# Reading a Binder Interface on a LysR-Type DNA-Binding Domain

## The target and its site

The target is an HTH lysR-type domain-containing protein from Eubacteriales, and the chain used here may be only one domain of it. LysR-type proteins are a large family of bacterial transcription regulators that bind DNA through a helix-turn-helix domain.

Target sequence: MTIQQIQYFLMAAEKMSFTETAKVMYVSQPAVSRQISLLEEEIGLELFRRNKSTLQLTGAGERLVAFFSKTFQEYREIRNELKTDAHKLSGVVTLGSTAVG

The binder is a minibinder of 87 residues, and the first reference is this sequence.

Starting design: PTYYAKITLPSKDDEDIAREVIRRLRRIFGNASFEASGGIIEMTVYDTKKHLDYVMFLAVLVAKDVVEEMSDELDPDSVDVEAKRIA

Backbone model:
């Protein structure tokens, strides 16, 4: 799994079009389709249903969009917590060694 | 389940990037072990209720984020993660 595959997936889920995704991402439509198919193979589930004139998220595709959104938020909170802990430790060291915790 | 993840970084020689990735992932997963060499981080996440996709996605996200923060030259989009259930 690569960040490029995730980015193409999320944009395709927003645009509901591989062609529009390709335009926004400055790549060819076959490149978008290929990267999404590689992601589907790795996960072992279809994320899009490709009808003649429509592109639709599958149930797995909808769950993966919600999952990425939630997980981004959770990581952002953990990253902020790690920065706050580093700041507290740095402040203690700056003020004196006896407060090292 | 227990999962194994192989995280491939865009630099073989940047120990500071690998160390920071491990630091963040250890905080996230709690019950994990890590080995790093030559731009590859091998992570084992023990006895977790998380789904395989959670492990894969967080590993990608953390590694990308660290590469972006710590390097002006390296391409964070070239981070690759392979993961599987091993128990």
């Amino acid at each position: 799994m690569t960040i490029q595959q995730i980015q193409y997936f999320l944009m395709a889920a927003e645009k509901m079009s591989f062609t529009e995704t390709a335009k926004v991402m400055y790549v060819s439509q076959p490149a978008v389709s290929r990267q999404i198919s590689l992601l589907e193979e790795e996960i072992g589930l279809e994320l899009f249903r490709r009808n003649k004139s429509t592109l639709q998220l599958t149930g797995a595709g909808e769950r993966l969009v919600a999952f990425f959104s939630k997980t981004f938020q959770e990581y952002r909170e953990i990253r902020n917590e790690l920065k706050t802990d580093a700041h507290k430790l740095s402040g203690v060291v700056t003020l004196g060694s006896t407060a090292v915790g | 389940p227990t999962y194994y993840a192989k995280i491939t970084l865009p630099s073989k020689d940047d120990e500071d990037i690998a160390r920071e990735v491990i630091r963040r992932l250890r905080r996230i997963f709690g019950n994990a072990s890590f080995e790093a060499s030559g731009g590859i981080i091998e992570m084992t996440v023990y006895d977790t209720k998380k789904h395989l996709d959670y492990v894969m996605f967080l590993a990608v996200l953390v590694a990308k984020d660290v590469v972006e923060e710590m390097s002006d030259e390296l391409d964070p989009d070239s981070v690759d993660v392979e993961a599987k259930r091993i128990a």

Everything said here about structure and binding comes from computation; none of it has been measured in a laboratory.

The site on the target has two main parts. One is the N-terminal stretch, with Met1 and Thr2 in a loop and Ile3, Ile6, Gln7 and Leu10 in a helix. The other is a run of helical residues from Leu64 to Asp85, including Phe67, Phe68, Thr71, Phe72, Tyr75, Ile78, Arg79 and Leu82. Leu39, Glu42 and Ile43 complete it. The surface is largely greasy and aromatic, with charged residues toward one end.

The starting binder meets this surface mostly with helix 2. Its Phe57 sits among target Ile6, Phe67, Phe68, Thr71 and Phe72, while its Leu61 touches Phe72 and Tyr75. Binder Asp65 hydrogen-bonds to Tyr75 and forms a salt bridge with Arg79. Helix 1 adds Arg24, Arg27 and Ile28 near Tyr75, Ile78 and Leu82, and strand 4 pairs its backbone at Val81 with that of Met1.

## The middle of helix 2

The first mutation is L58I, in the middle of binder helix 2. For the L58I variant, the predicted strength of binding grows, and this design becomes the reference. Leu58 touches only target Thr71; Ile58 touches both Thr71 and Tyr75. The two side chains are equally greasy and equal in size, so the gain probably comes from shape, with the branched isoleucine reaching both neighbours. The new model also loses some helix 1 contacts, including the Arg24 hydrogen bond to Tyr75 and the Arg27 salt bridge with Glu81.

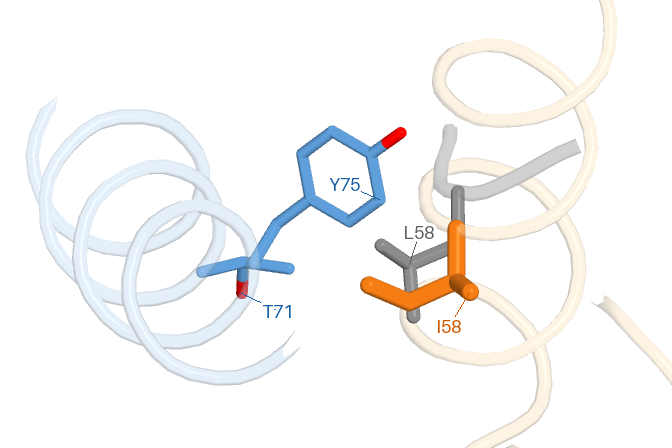
L58I beside target Thr71 and Tyr75, with the old side chain in gray, the new one in orange and the target's residues in blue. Throughout, dashed lines are the polar contacts of just the one model drawn; only those that persist from model to model count as bonds in the text.

One turn further along helix 2 is Leu61, and the next design carries L61F. Summary for L61F: a large predicted setback, so the reference stays. Leu61 rests on target Phe72 and Tyr75. With phenylalanine, the model no longer settles on a trustworthy bound arrangement, so there are no new contacts to read. An aromatic ring looks chemically at home beside two others, but it is also bulkier than leucine, and that may be the difficulty here.

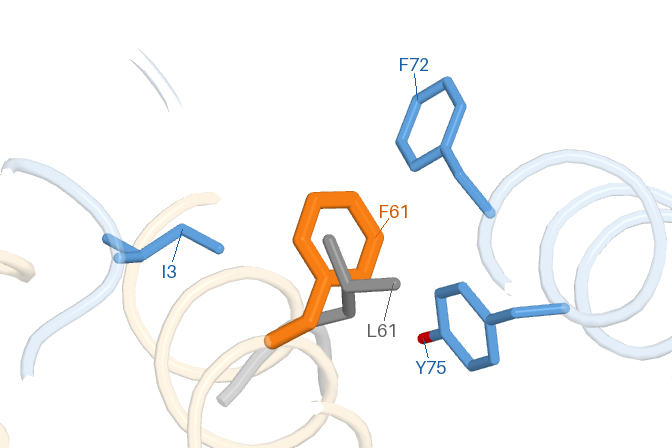
L61F with target residues Ile3, Phe72 and Tyr75.

The same position now gets a smaller residue, L61V, together with D53S near the start of helix 2. It seems that the D53S, L61V variant binds the target far less strongly than the reference, as predicted, and it is set aside. In the reference, Asp53 touches target Phe67 and Leu61 covers Phe72 and Tyr75. The new model gives no reliable pose. Valine offers less greasy surface than leucine, which may contribute, but the two mutations cannot be separated.

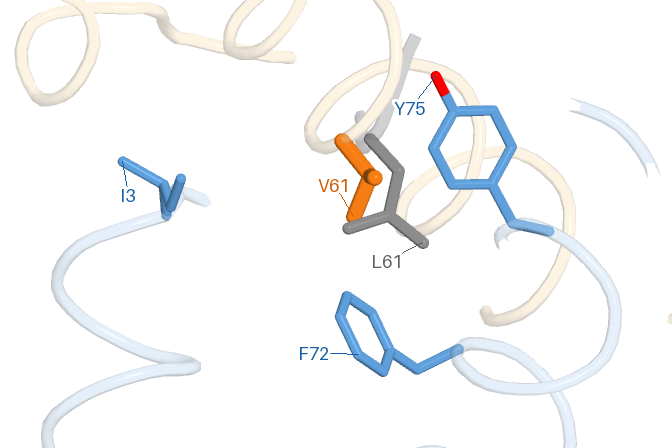
L61V with target residues Ile3, Phe72 and Tyr75.

Two aromatic residues of helix 2 change next: Y54I and F57Y. For the Y54I, F57Y variant, the predicted strength of binding shrinks by a large margin, and the reference is kept. Tyr54 lies against target Phe67 and Thr71, and Phe57 reaches Ile6, Phe68, Thr71 and Phe72. Once again no dependable pose emerges. Tyrosine at 57 would bring a polar hydroxyl into mostly greasy surroundings, a plausible cost, though the pair leaves the blame undivided.

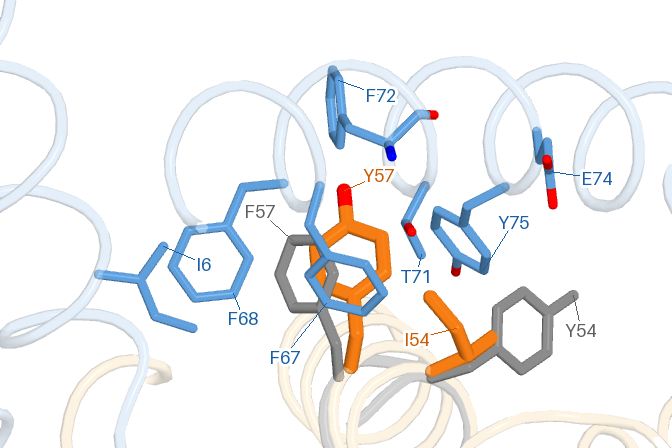
Y54I and F57Y, laid onto the earlier design's pose, with target residues including Phe67, Phe68, Thr71 and Phe72.

The following design returns to L61F, now paired with D53F. Summary for D53F, L61F: a predicted improvement, and the new reference. Phe53 touches target Met1, Ile6, Leu64 and Phe67, where Asp53 reached only Phe67. Phe61 touches Phe68, Thr71, Phe72 and Tyr75. The binder also shifts on the target, and the backbones of Val81 and Ala83 now hydrogen-bond to Ile3 and Met1. L61F alone fared badly against the same reference, so D53F makes the difference when Phe61 is present. A likely reason is that a large greasy ring suits this surface better than a charged aspartate. D53F alone remains untested.

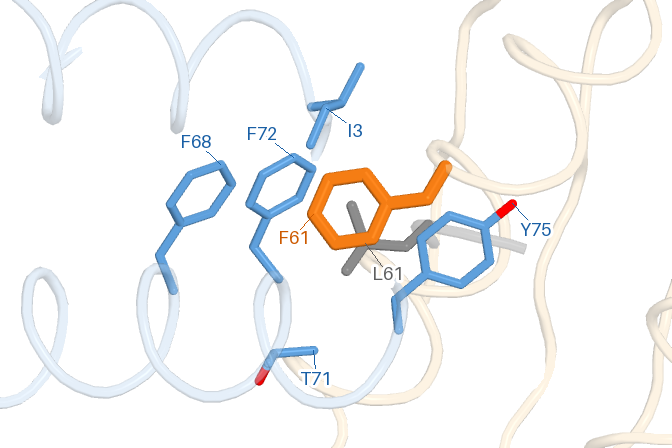
L61F with target residues Ile3, Phe68, Thr71, Phe72 and Tyr75.

## Helix 2 and its neighbour, helix 1

Ile58 now becomes proline, and Asp65, further along helix 2, becomes glutamate: I58P and D65E. It seems that the I58P, D65E variant binds the target far less strongly than the reference, by prediction, so it is not carried forward. Ile58 holds Thr71 and Tyr75, and Asp65 hydrogen-bonds to Tyr75 and pairs with Arg79. The model finds no confident placement for the variant. Proline disrupts helices, so it is the likelier culprit in the middle of one. Glutamate keeps the negative charge on a longer side chain, but its own effect is not isolated.

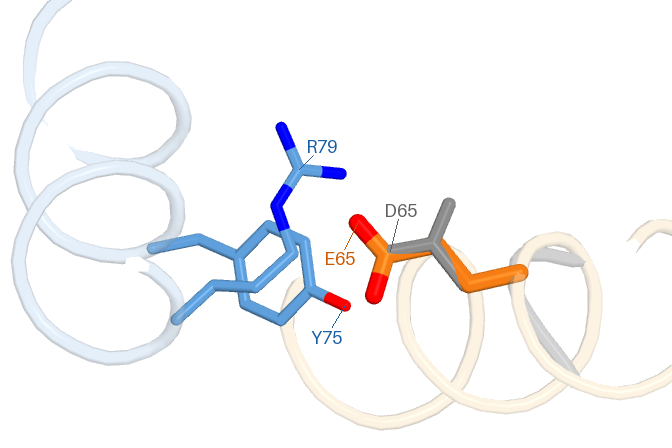
D65E, laid onto the earlier design's pose, with target residues Tyr75 and Arg79.

The next design spans both helices, with R27F on helix 1 and Y54Q on helix 2. For the R27F, Y54Q variant, the predicted strength of binding shrinks greatly, and the reference stands. Arg27 only grazes target Leu82 here, while Tyr54 lies on Phe67 and Thr71. The variant has no convincing pose. R27F removes a positive charge near the target's acidic Glu81 and Asp85, and Y54Q swaps an aromatic ring for a polar chain. Either could hurt, and this design cannot say which does.

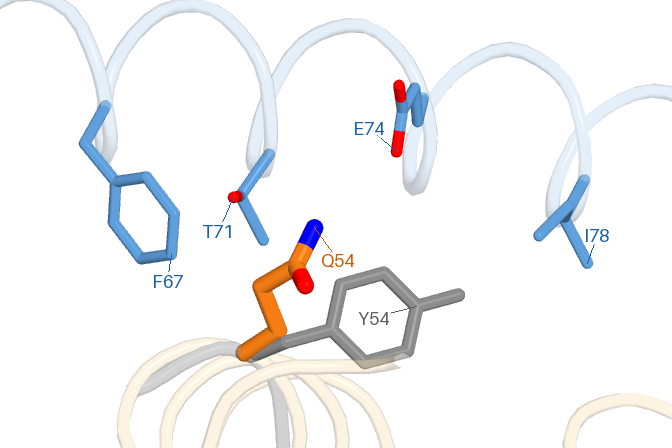
Y54Q with target residues Phe67, Thr71, Glu74 and Ile78.

Position 58 then changes alone, by I58V. Summary for I58V: a large predicted setback, with no change of reference. Ile58 touches Thr71 and Tyr75; the valine version yields no reliable pose. Valine is branched like isoleucine but one carbon smaller, so lost reach is a reasonable guess. Still, the drop is strikingly large for so small a change, and the contacts do not account for its size.

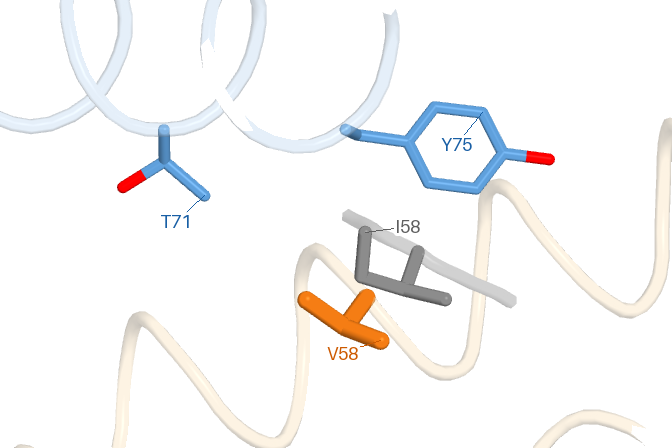
I58V with target residues Thr71 and Tyr75.

## The edge facing the target's N-terminus

Val60 points from helix 2 toward target Ile3, and the mutation here is V60W. It seems that the V60W variant binds the target far more strongly than the reference, according to the prediction, and it takes over as the reference. Trp60 keeps Ile3 and adds Gln7 and Phe68. Nearby, the side chain of binder Asp80 now hydrogen-bonds to the backbone of Ile3 and Gln4. The simplest inference is that a large aromatic side chain covers more of this greasy edge than valine can.

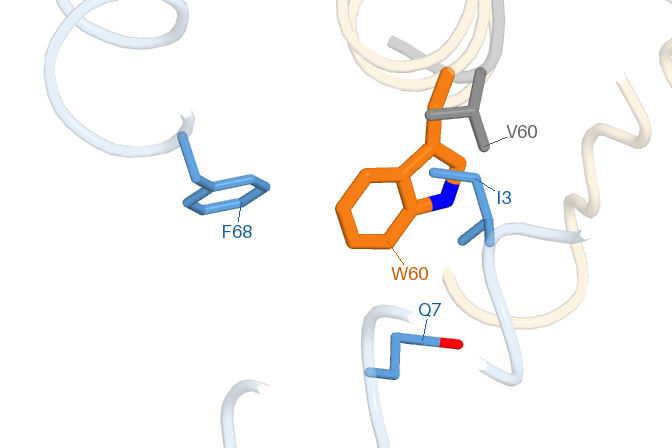
V60W with target residues Ile3, Gln7 and Phe68.

Asp80 itself changes next: D80T in strand 4, along with L52N near the start of helix 2. For the L52N, D80T variant, the predicted strength of binding shrinks sharply, and the reference is retained. Position 52 makes only slight contact with target Met1 both before and after. At 80, the hydrogen bonds to the backbone of Ile3 and Gln4 vanish, and Thr80 merely grazes Ile3. Losing those bonds may explain much of the drop, although asparagine is also more polar than leucine, and its share is unknown.

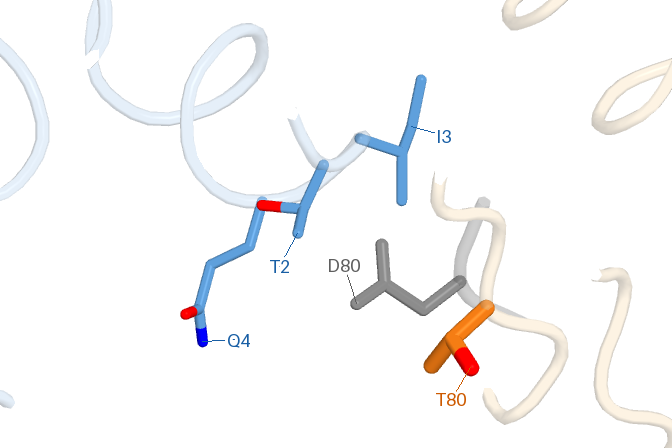
D80T with target residues Thr2, Ile3 and Gln4.

## The charged rim and the N-terminal edge

Back on helix 1, the mutation is R27K. Summary for R27K: a neutral change by prediction, so the reference does not move. Arginine and lysine both touch target Leu82. Both are long and positively charged, which fits a spot close to the acidic Asp85 and probably explains the even result.

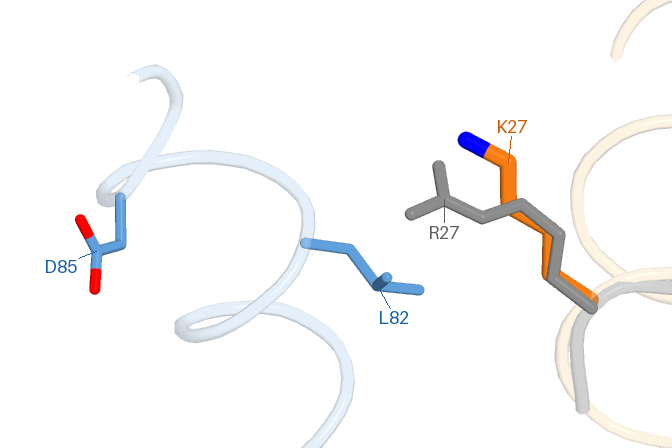
R27K with target residues Leu82 and Asp85.

Two greasy residues facing the N-terminal stretch change together: M56V on helix 2 and V81L on strand 4. It seems that the M56V, V81L variant binds the target more strongly than the reference, as computed, and it becomes the new reference. Val56 keeps Met1, Ile3 and Ile6 but gives up Thr2. Leu81 keeps both its backbone hydrogen bond to Ile3 and its contact with that residue. Elsewhere, Phe53 gains Leu39 and Ile43 and Arg24 gains Leu82, while Tyr54 loses Phe67 and Phe57 loses Ile3 and Ile6. Both new residues remain greasy, as this edge seems to favor, but the contacts do not show which mutation helps.

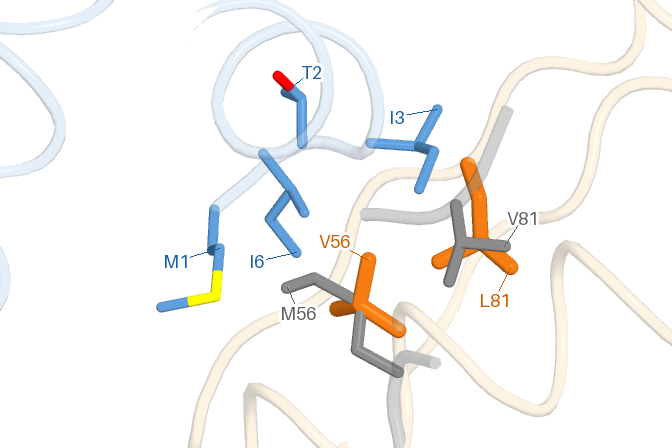
M56V and V81L with target residues Met1, Thr2, Ile3 and Ile6.

## Both helices and strand 4

The next design carries Y54A and V62I, both on helix 2. For the Y54A, V62I variant, the predicted strength of binding persists, and the reference remains. Tyr54 touches Thr71; the much smaller Ala54 touches Phe67 and Gly96 instead. Ile62 keeps Tyr75 and adds Leu82. On helix 1, Arg23 gains hydrogen bonds to the backbone of Leu82 and Lys83, while Arg27 loses its salt bridge with Asp85. Gains and losses may roughly cancel, so the result does not show that either mutation is neutral by itself.

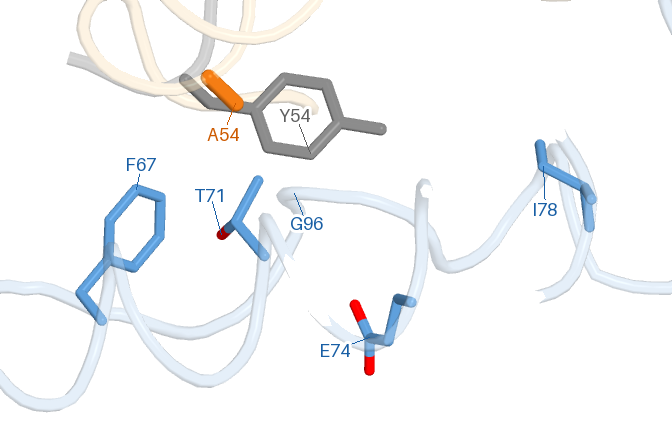
Y54A with target residues Phe67, Thr71, Glu74, Ile78 and Gly96.

On helix 1, Arg24 becomes lysine: R24K. Summary for R24K: a neutral change, in prediction, and the reference holds. Both side chains touch target Leu82, and the positive charge is preserved, which probably accounts for the tie. The contact between binder Val62 and Tyr75 disappears without visible cost.

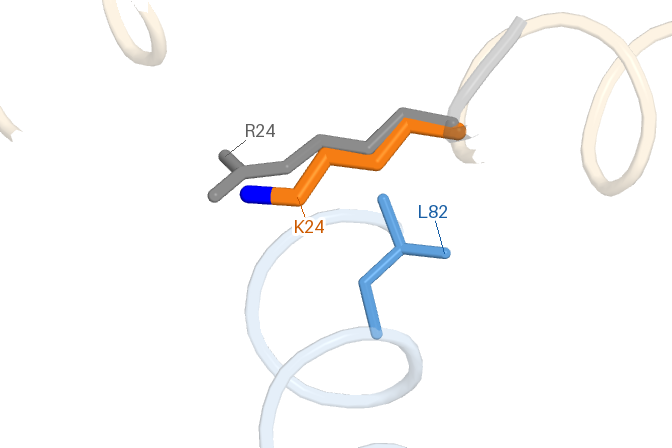
R24K with target residue Leu82.

Valine returns at 58, this time with glutamate at 60: I58V and W60E. It seems that the I58V, W60E variant binds the target far less strongly than the reference, on the computed ranking, and it is dropped. Val58 hardly reaches Thr71 and loses Tyr75. Glu60 no longer touches Ile3 and only skims Met1. The binder shifts, and Arg27 loses its salt bridge with Asp85 while Phe53 loses Leu39. Placing a charge where a large greasy ring sat is a likely cause, but I58V also fared badly alone, so the fault may be shared.

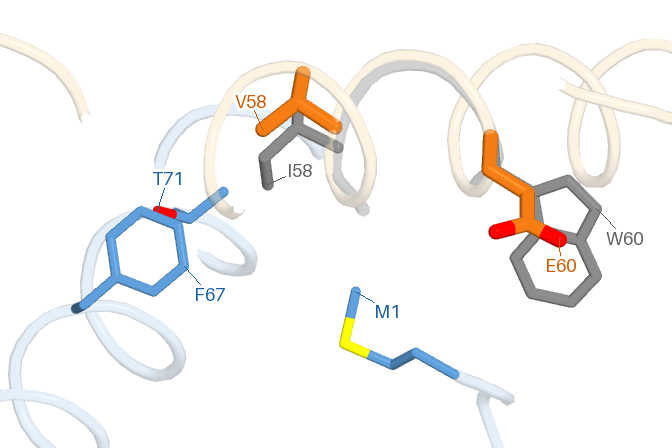
I58V and W60E, with the old binder laid onto the new pose, and target residues Met1, Phe67 and Thr71.

The last design pairs F57Y on helix 2 with L81Y on strand 4. For the F57Y, L81Y variant, the predicted strength of binding shrinks by a wide margin, and the reference is unchanged. Tyr57 still touches Phe68 and Thr71 and adds Ile6 and Leu10, but loses Phe72. Tyr81 keeps its backbone hydrogen bond to Ile3 and its contact with that residue. These contacts do not explain so large a drop. The added hydroxyl groups may sit poorly in greasy surroundings, but that is only an inference.

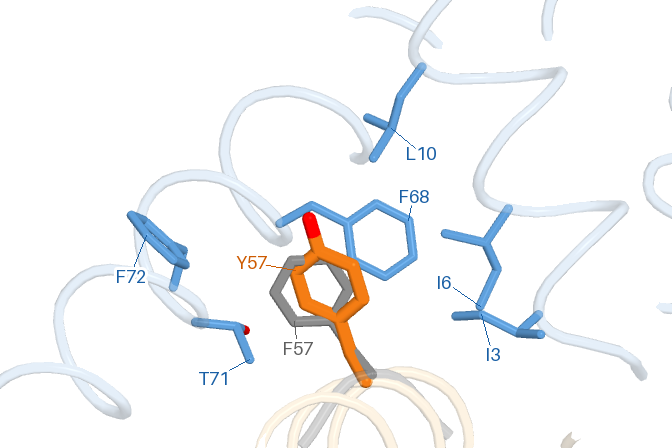
F57Y with target residues Ile3, Ile6, Leu10, Phe68, Thr71 and Phe72.

The best design overall is therefore the one completed by M56V and V81L, which also carries L58I, D53F, L61F and V60W. It is predicted to bind far more strongly than the starting design.

Final design: PTYYAKITLPSKDDEDIAREVIRRLRRIFGNASFEASGGIIEMTVYDTKKHLFYVVFIAWFVAKDVVEEMSDELDPDSVDLEAKRIA

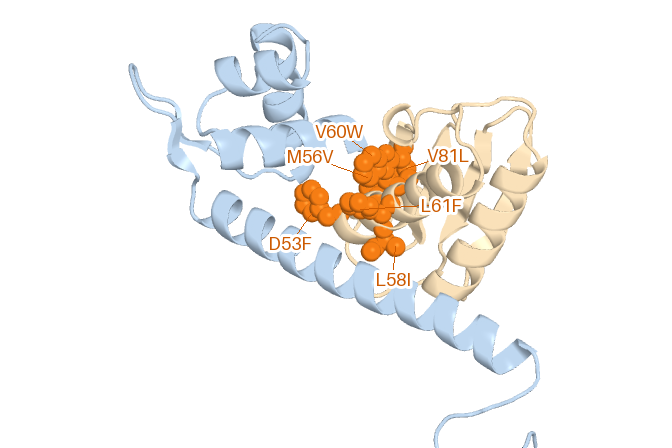
The whole final complex, with the target in pale blue, the binder in pale orange, and the side chains that differ from the start as orange spheres.

## What this target wants from a binder

The predictions favor a helix that lays a continuous greasy, aromatic face across the target. Phe53 serves the pocket around Met1, Ile6, Leu39, Ile43, Leu64, Phe67 and Phe68, and Phe61 serves Phe72 and Tyr75. These two are best treated as a pair, since Phe61 without Phe53 does poorly. Phe57 covers Phe68, Thr71 and Phe72; both designs with tyrosine there fall far behind, though each carries a second mutation.

Position 58 favors isoleucine over leucine and valine, and proline is best avoided in the middle of the helix. Position 60 favors a large aromatic side chain near Ile3, and a negative charge there looks risky. Positions 56 and 81 do well with the greasy pair valine and leucine, whose separate merits are unknown.

On helix 1, positions 24 and 27 want a long, positive side chain, and lysine serves about as well as arginine. Asp65 is worth keeping for its links to Tyr75 and Arg79, although its replacement was never tested alone. Asp80 deserves caution too: replacing it coincided with a large loss, but its hydrogen bonds do not appear among the final model's contacts. Tyr54 is less clear-cut, since alanine is tolerated alongside V62I, while isoleucine and glutamine appear only in failing pairs.

The broader lesson is to match greasy surface with well-fitted greasy side chains, keep charge for the rim, and test paired mutations separately before crediting either one.